We start with a 70-residue minibinder that lays two of its helices and a loop against a mostly helical face of its target, the DNA repair protein RadC from an unclassified Wolbachia.

Here is the target sequence: MLDYLKVSIGSLNKENFRVIYMNKRYRLIAEDLQNFGTVDQTPIYVREIIRRALLIGSTSIVISHNHPSGDIQPSSSDMFLTRQLAEACKSIGIELIDHIIITFSSYFSFKENRLLLE

And here is the starting design: MDEEEMLRRLKIFLIPTFPEESQAFHDELNSLKSFDEIIDLFSKYYDEEVLDYIKMAWKRFEKLMKEMNQ

This is the structural model for those sequences.
């Protein structure tokens, strides 16, 4: 997963979001490319992700995006999106596996840093 | 499968996915007693895409409840 994401988005000069939809056996169903440009649109993005998951029968998701700056620390927008998505997923029986921030050389995992919904 | 439990779960799901709405909106949502009332509330403010989202969530909860009771 991490090697794929680093090659795919790790060197891009603009933020790119990937949503990876998987089944109960963690097999890929779909990968969506998203442009989540503003924090005030976060509720719409959360609903779009959940709607897509319900439509294609996904029960496990990973979200990922790059930071062109090379800074792996999550922004306040990253934290808000992750919290909102995790709460929604939990309530409807979808597993948010992780949110991974990618740079060309490093990564930040919300799961590893205990920032997913408790 | 208890419809009352499905309504409770739907409300828990809808509140965090519509955080842009007021507390008054969320209080009204929590007071509703049926799925039809929930659809009627959202239809005042949202189009068919959002209504379909809510209907899909309802079907998902129905499926989950059947799986838990097997």
């Amino acid at each position: 997963m991490l090697d794929y994401l680093k090659v795919s988005i790790g060197s891009l000069n603009k933020e790119n979001f990937r949503v990876i939809y998987m089944n109960k056996r963690y097999r890929l169903i779909a990968e969506d490319l998203q442009n989540f440009g503003t924090v005030d649109q976060t509720p719409i993005y959360v609903r779009e992700i959940i709607r897509r998951a319900l439509l294609i029968g996904s029960t496990s998701i990973v979200i990922s995006h790059n930071h062109p700056s090379g800074d792996i620390q999550p922004s306040s927008s990253d934290m808000f999106l992750t919290r909102q998505l995790a709460e929604a997923c939990k309530s409807i029986g979808i597993e948010l596996i992780d949110h991974i921030i990618i740079t060309f050389s490093s990564y930040f995992s919300f799961k590893e840093n205990r920032l997913l919904l408790e | 499968m208890d419809e009352e439990e499905m309504l409770r779960r739907l409300k828990i799901f809808l509140i965090p996915t519509f955080p842009e709405e007021s507390q008054a909106f969320h209080d009204e949502l929590n007071s509703l007693k049926s799925f039809d009332e929930i659809i009627d509330l959202f239809s005042k403010y949202y189009d068919e895409e959002v209504l379909d989202y809510i209907k899909m969530a309802w079907k998902r909860f129905e499926k989950l409840m059947k799986e838990m009771n097997q």

Every structure and binding outcome that follows is a computed prediction, with no laboratory measurement behind it.

From the binder's first helix, Phe13 reaches into a largely nonpolar patch around target Ala88 and Ile92. Just beyond, binder Thr17, Phe18 and Glu20 gather around target Arg47. The fourth helix brings Tyr53, Met56, Arg60 and Phe61 to the interface. Each step makes one swap in the best design so far, which we'll call the incumbent.

## Step 1: T17F

Binder Thr17 touches target Ala88, and its backbone hydrogen-bonds to target Arg47. T17F puts a large ring there. The swap is expected to hurt badly, so we keep threonine. The variant cannot be placed reliably on the target, perhaps because the ring has no room.

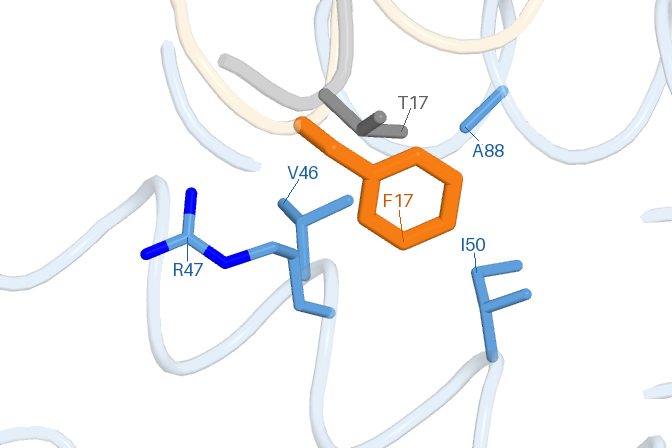
T17F, overlaid on the earlier pose near target Val46, Arg47, Ile50 and Ala88, with the old side chain gray, the new one orange and target residues blue. Dashes in these pictures mark polar contacts in a single prediction; only those that persist from model to model count as bonds in the text.

## Step 2: F13I

Binder Phe13 rests against target Ile50, Ala88, Ser91 and Ile92. With F13I, the design is expected to be a far weaker binder, and the incumbent stays. Isoleucine reaches only Ile92, suggesting that a shorter side chain, branched next to the backbone, fits this patch poorly.

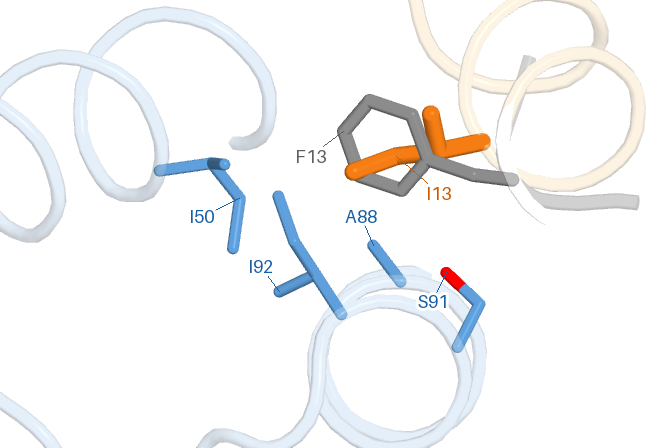
F13I beside target Ile50, Ala88, Ser91 and Ile92.

## Step 3: F13L

F13L offers that same patch a leucine instead of the ring. Predicted binding is about unchanged, and Phe13 remains. Leucine touches only target Ala88, but its neighbors adjust: binder Ile12 meets target Ser91, and binder Thr17 trades target Ala88 for Val46 and Arg47. These gains may offset the losses.

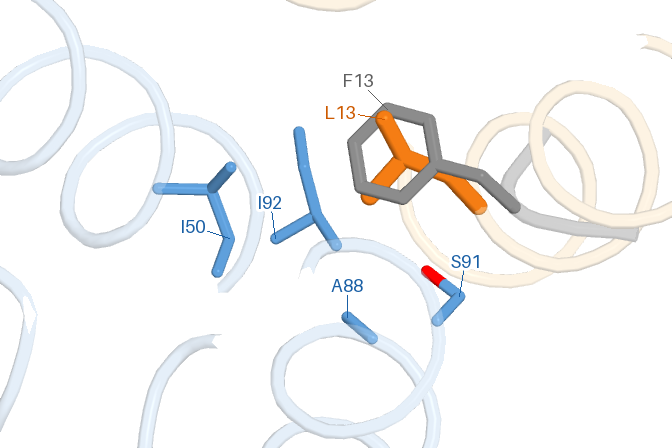
F13L with target Ile50, Ala88, Ser91 and Ile92.

## Step 4: R60A

Now to binder Arg60, which lies along target Leu54 and Ile92 and hydrogen-bonds to the backbone of Ile92 and Gly93. Trimming it with R60A is predicted to diminish binding, so arginine stays. Alanine still touches Ile92, but Leu54 and the hydrogen bonds are out of reach, which likely explains the cost.

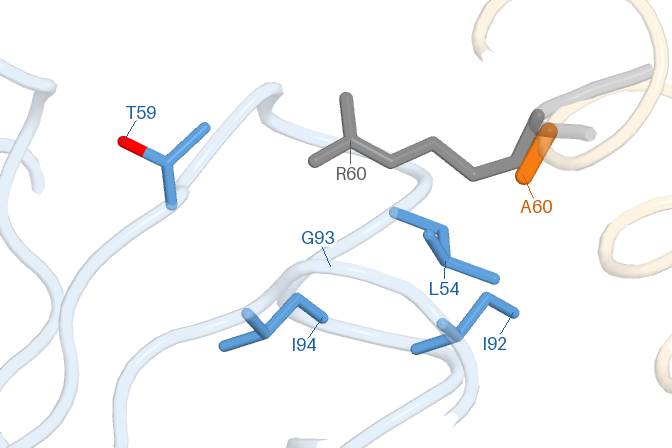
R60A near target Leu54, Ile92 and Gly93.

## Step 5: F13Y

F13Y adds a hydroxyl to the binder ring that spans target Ile50, Ala88, Ser91 and Ile92. This is expected to hurt, and we set it aside. Tyrosine loses Ile50 while keeping the rest; its polar tip probably sits uneasily in such greasy surroundings.

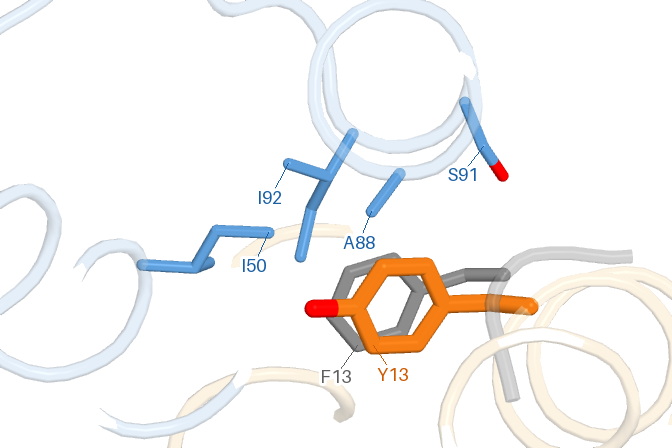
F13Y among target Ile50, Ala88, Ser91 and Ile92.

## Step 6: R60I

What about pure hydrocarbon where binder Arg60 meets target Leu54, Ile92 and Gly93? R60I is predicted to diminish binding sharply, and the incumbent holds. We get no trustworthy pose to inspect, though an isoleucine side chain cannot supply arginine's hydrogen bonds.

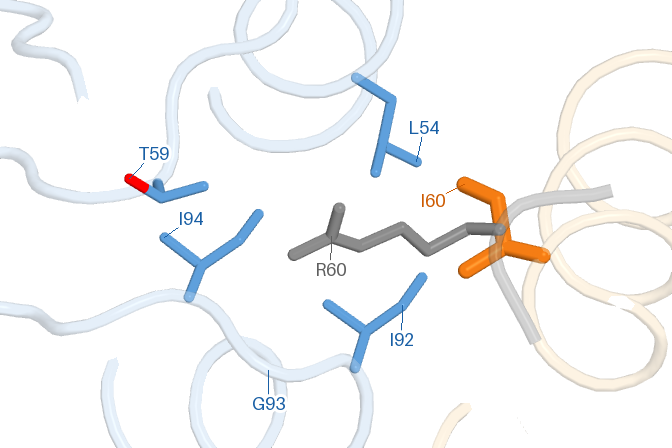
R60I with target Leu54, Ile92 and Gly93.

## Step 7: F61L

Binder Phe61 leans on target Ser91 and Ile92, and F61L makes it smaller while keeping it nonpolar. The swap is expected to help, and this becomes our incumbent.

Leucine keeps only Ile92. Over on the first helix, binder Ile12 gains target Ser91, and binder Pro16 settles against target Gln84, adding a hydrogen bond from its backbone. Meanwhile binder Phe13 leaves target Ser91, and Thr17 leaves target Ala88. Plausibly, the smaller side chain lets the binder seat itself better.

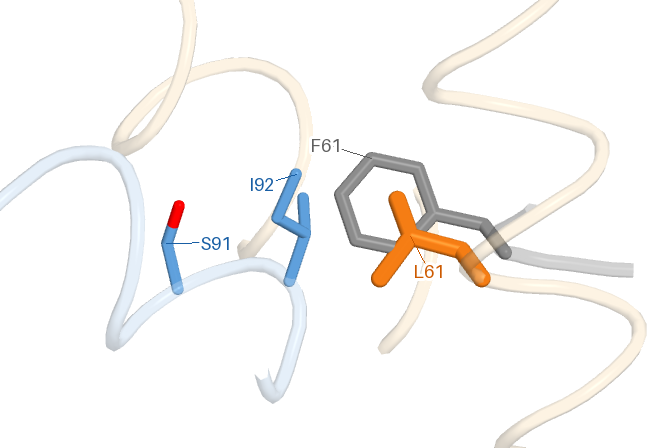
F61L beside target Ser91 and Ile92.

## Step 8: R9V

Binder Arg9 only grazes target Lys90 and Ser91. With R9V, the design is expected to be a weaker binder, so Arg9 stays. Valine presses against Ser91 while binder Ile12 loses that contact. That trade, or valine's poor fit to helices, may be responsible.

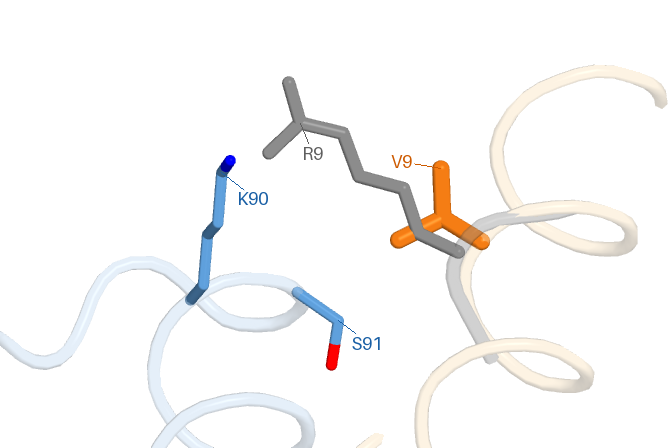
R9V near target Lys90 and Ser91.

## Step 9: Y53W

Y53W enlarges the binder ring lying on target Arg47, Ile50 and Arg51. We expect essentially no change in binding, and the incumbent stands. Tryptophan keeps those contacts and hydrogen-bonds to Arg47's backbone, but binder Glu49 now approaches target Glu48. Their repulsion may cancel the gain.

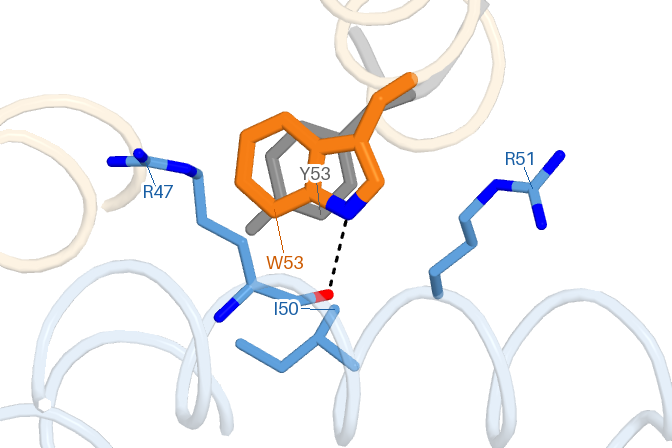
Y53W against target Arg47, Ile50 and Arg51.

## Step 10: L61N

Binder Leu61 covers target Ile92, and L61N substitutes a polar side chain of similar size. This is expected to hurt greatly, so leucine stays. Asparagine hardly reaches target Ser91 or Ile92, and the likely cost is the lost hydrophobic packing.

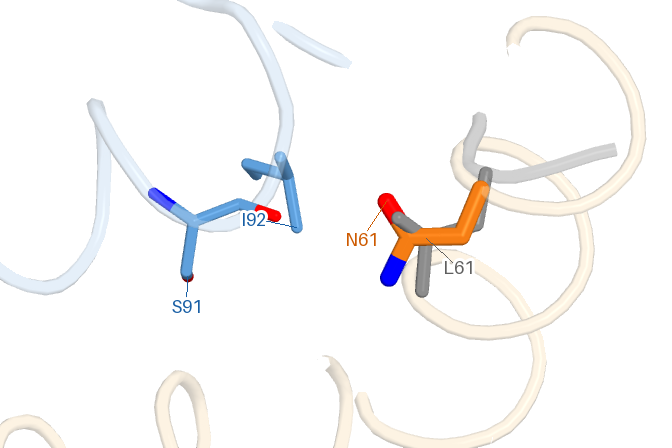
L61N near target Ser91 and Ile92.

## Step 11: R60V

R60V puts valine where the binder's arginine bridges target Leu54 and the Ile92–Gly93 backbone. The variant is expected to be a much weaker binder, and we drop it. Valine merely brushes Leu54 and Ile92, and the hydrogen bonds vanish. A new salt bridge from binder Glu49 to target Arg51 apparently cannot compensate.

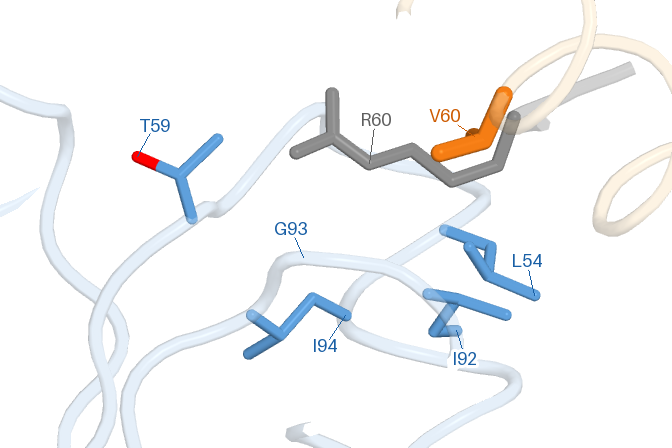
R60V beside target Leu54, Ile92 and Gly93.

## Step 12: Y53F

Y53F removes the hydroxyl from binder Tyr53, which sits on target Arg47, Ile50 and Arg51. This is predicted to boost binding, so the incumbent now carries both F61L and Y53F. Phenylalanine touches the same residues, so contacts don't explain the gain. Perhaps a plain ring is cheaper to bury.

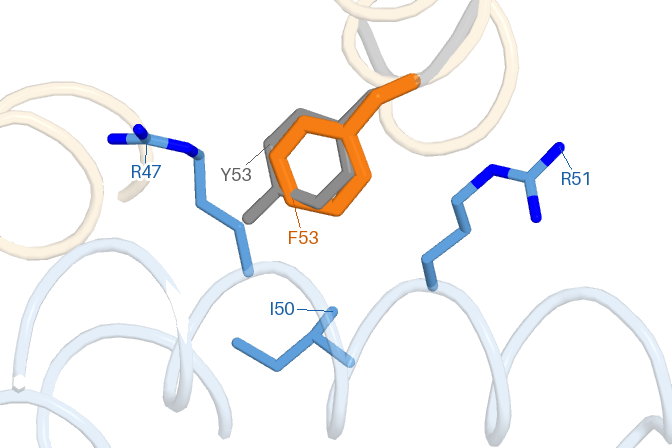
Y53F with target Arg47, Ile50 and Arg51.

## Step 13: R9Y

At the interface's edge, binder Arg9 just skims target Ser91, and R9Y makes it aromatic. Binding is predicted to stay about level, and we keep arginine. Tyrosine does rest on Ser91, but that peripheral contact seems to be worth little.

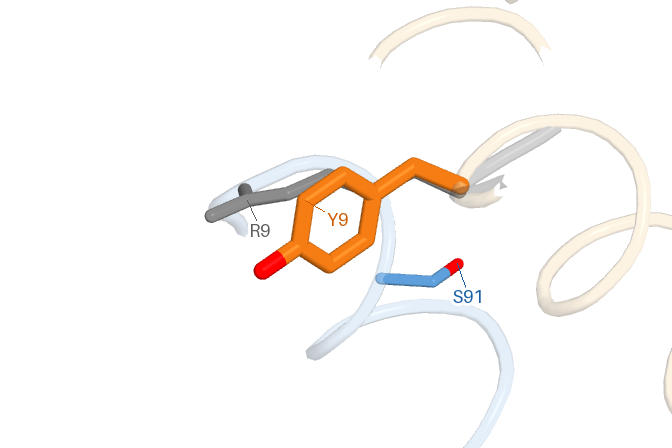
R9Y next to target Ser91.

## Step 14: R60I

We revisit R60I, now with binder Leu61 and Phe53 present and Arg60 still holding target Leu54, Ile92 and Gly93. It is again expected to hurt severely, and the incumbent stays. Isoleucine touches only Leu54, and binder Pro16 also loses its hydrogen bond to target Gln84.

Every replacement tried here lacks arginine's hydrogen-bonding tip. Isoleucine and valine may pay more than alanine because branching beside the backbone strains a helix.

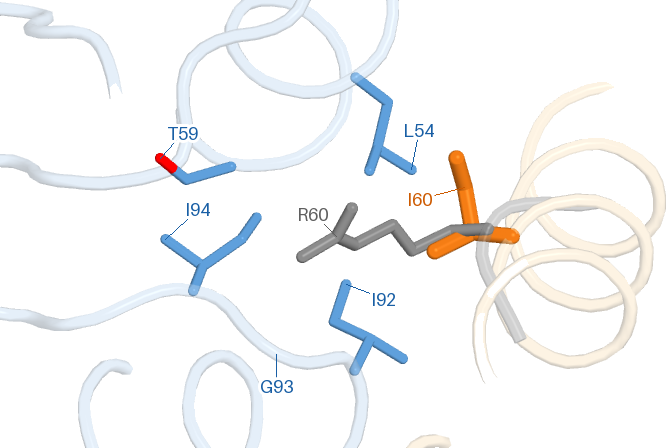
R60I near target Leu54, Ile92 and Gly93.

## Step 15: L61D

L61D places a negative charge where binder Leu61 meets target Ile92. It is predicted to diminish binding steeply, so Leu61 remains. No dependable pose emerges; presumably aspartate, like asparagine, is a poor partner for a hydrophobic surface.

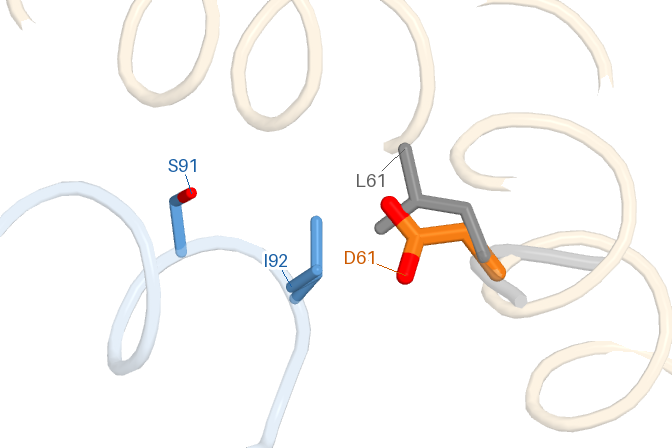
L61D, overlaid on the earlier pose, with target Ser91 and Ile92.

## Step 16: F13I

In this incumbent, binder Phe13 touches target Ile50, Ala88 and Ile92. Here, F13I is expected to give a far weaker binder, and we keep the ring. Isoleucine again reaches only Ile92, while binder Pro16 loses target Glu87, Ala88 and its hydrogen bond to Gln84. New contacts from binder Arg9 and Thr17 seem unable to make up for an underfilled patch.

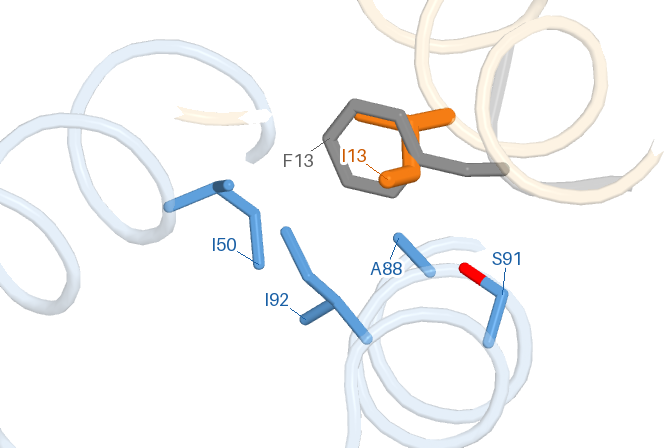
F13I among target Ile50, Ala88, Ser91 and Ile92.

## What this target wants

The best design of the series carries F61L and Y53F, and is expected to be a far stronger binder than the start.

Its sequence is: MDEEEMLRRLKIFLIPTFPEESQAFHDELNSLKSFDEIIDLFSKYYDEEVLDFIKMAWKRLEKLMKEMNQ

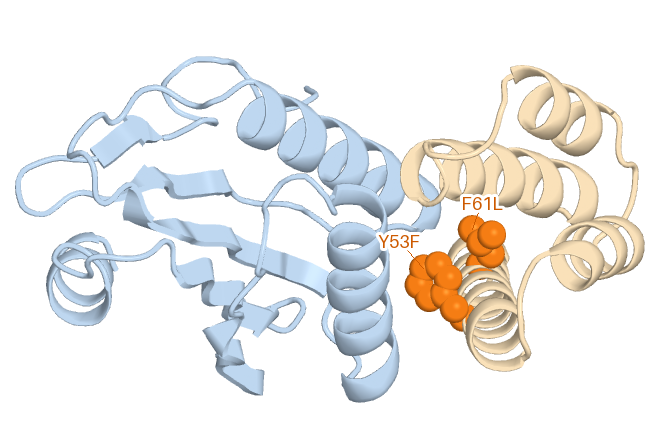
The whole final complex, target pale blue and binder pale orange, with binder Phe53 and Leu61 as orange spheres.

So what do the predictions favor? They favor surrounding target Ile92 with binder positions 13, 60 and 61. Position 13 suits phenylalanine, with leucine tolerated. Position 60 wants arginine, whose length and polar tip reach the target's backbone. Position 61 prefers leucine, a hydrophobe of moderate size. Nearby, position 53 does best with a plain phenyl ring against target Arg47, Ile50 and Arg51. Binder Pro16, Phe18, Pro19, Glu20 and Met56 also line the modelled interface, though no swap tests them.

The predictions argue against isoleucine or tyrosine at 13, a bulky ring at 17, short nonpolar side chains at 60, and polar or acidic ones at 61. At position 9, extra contact brings no expected gain, and valine carries a cost.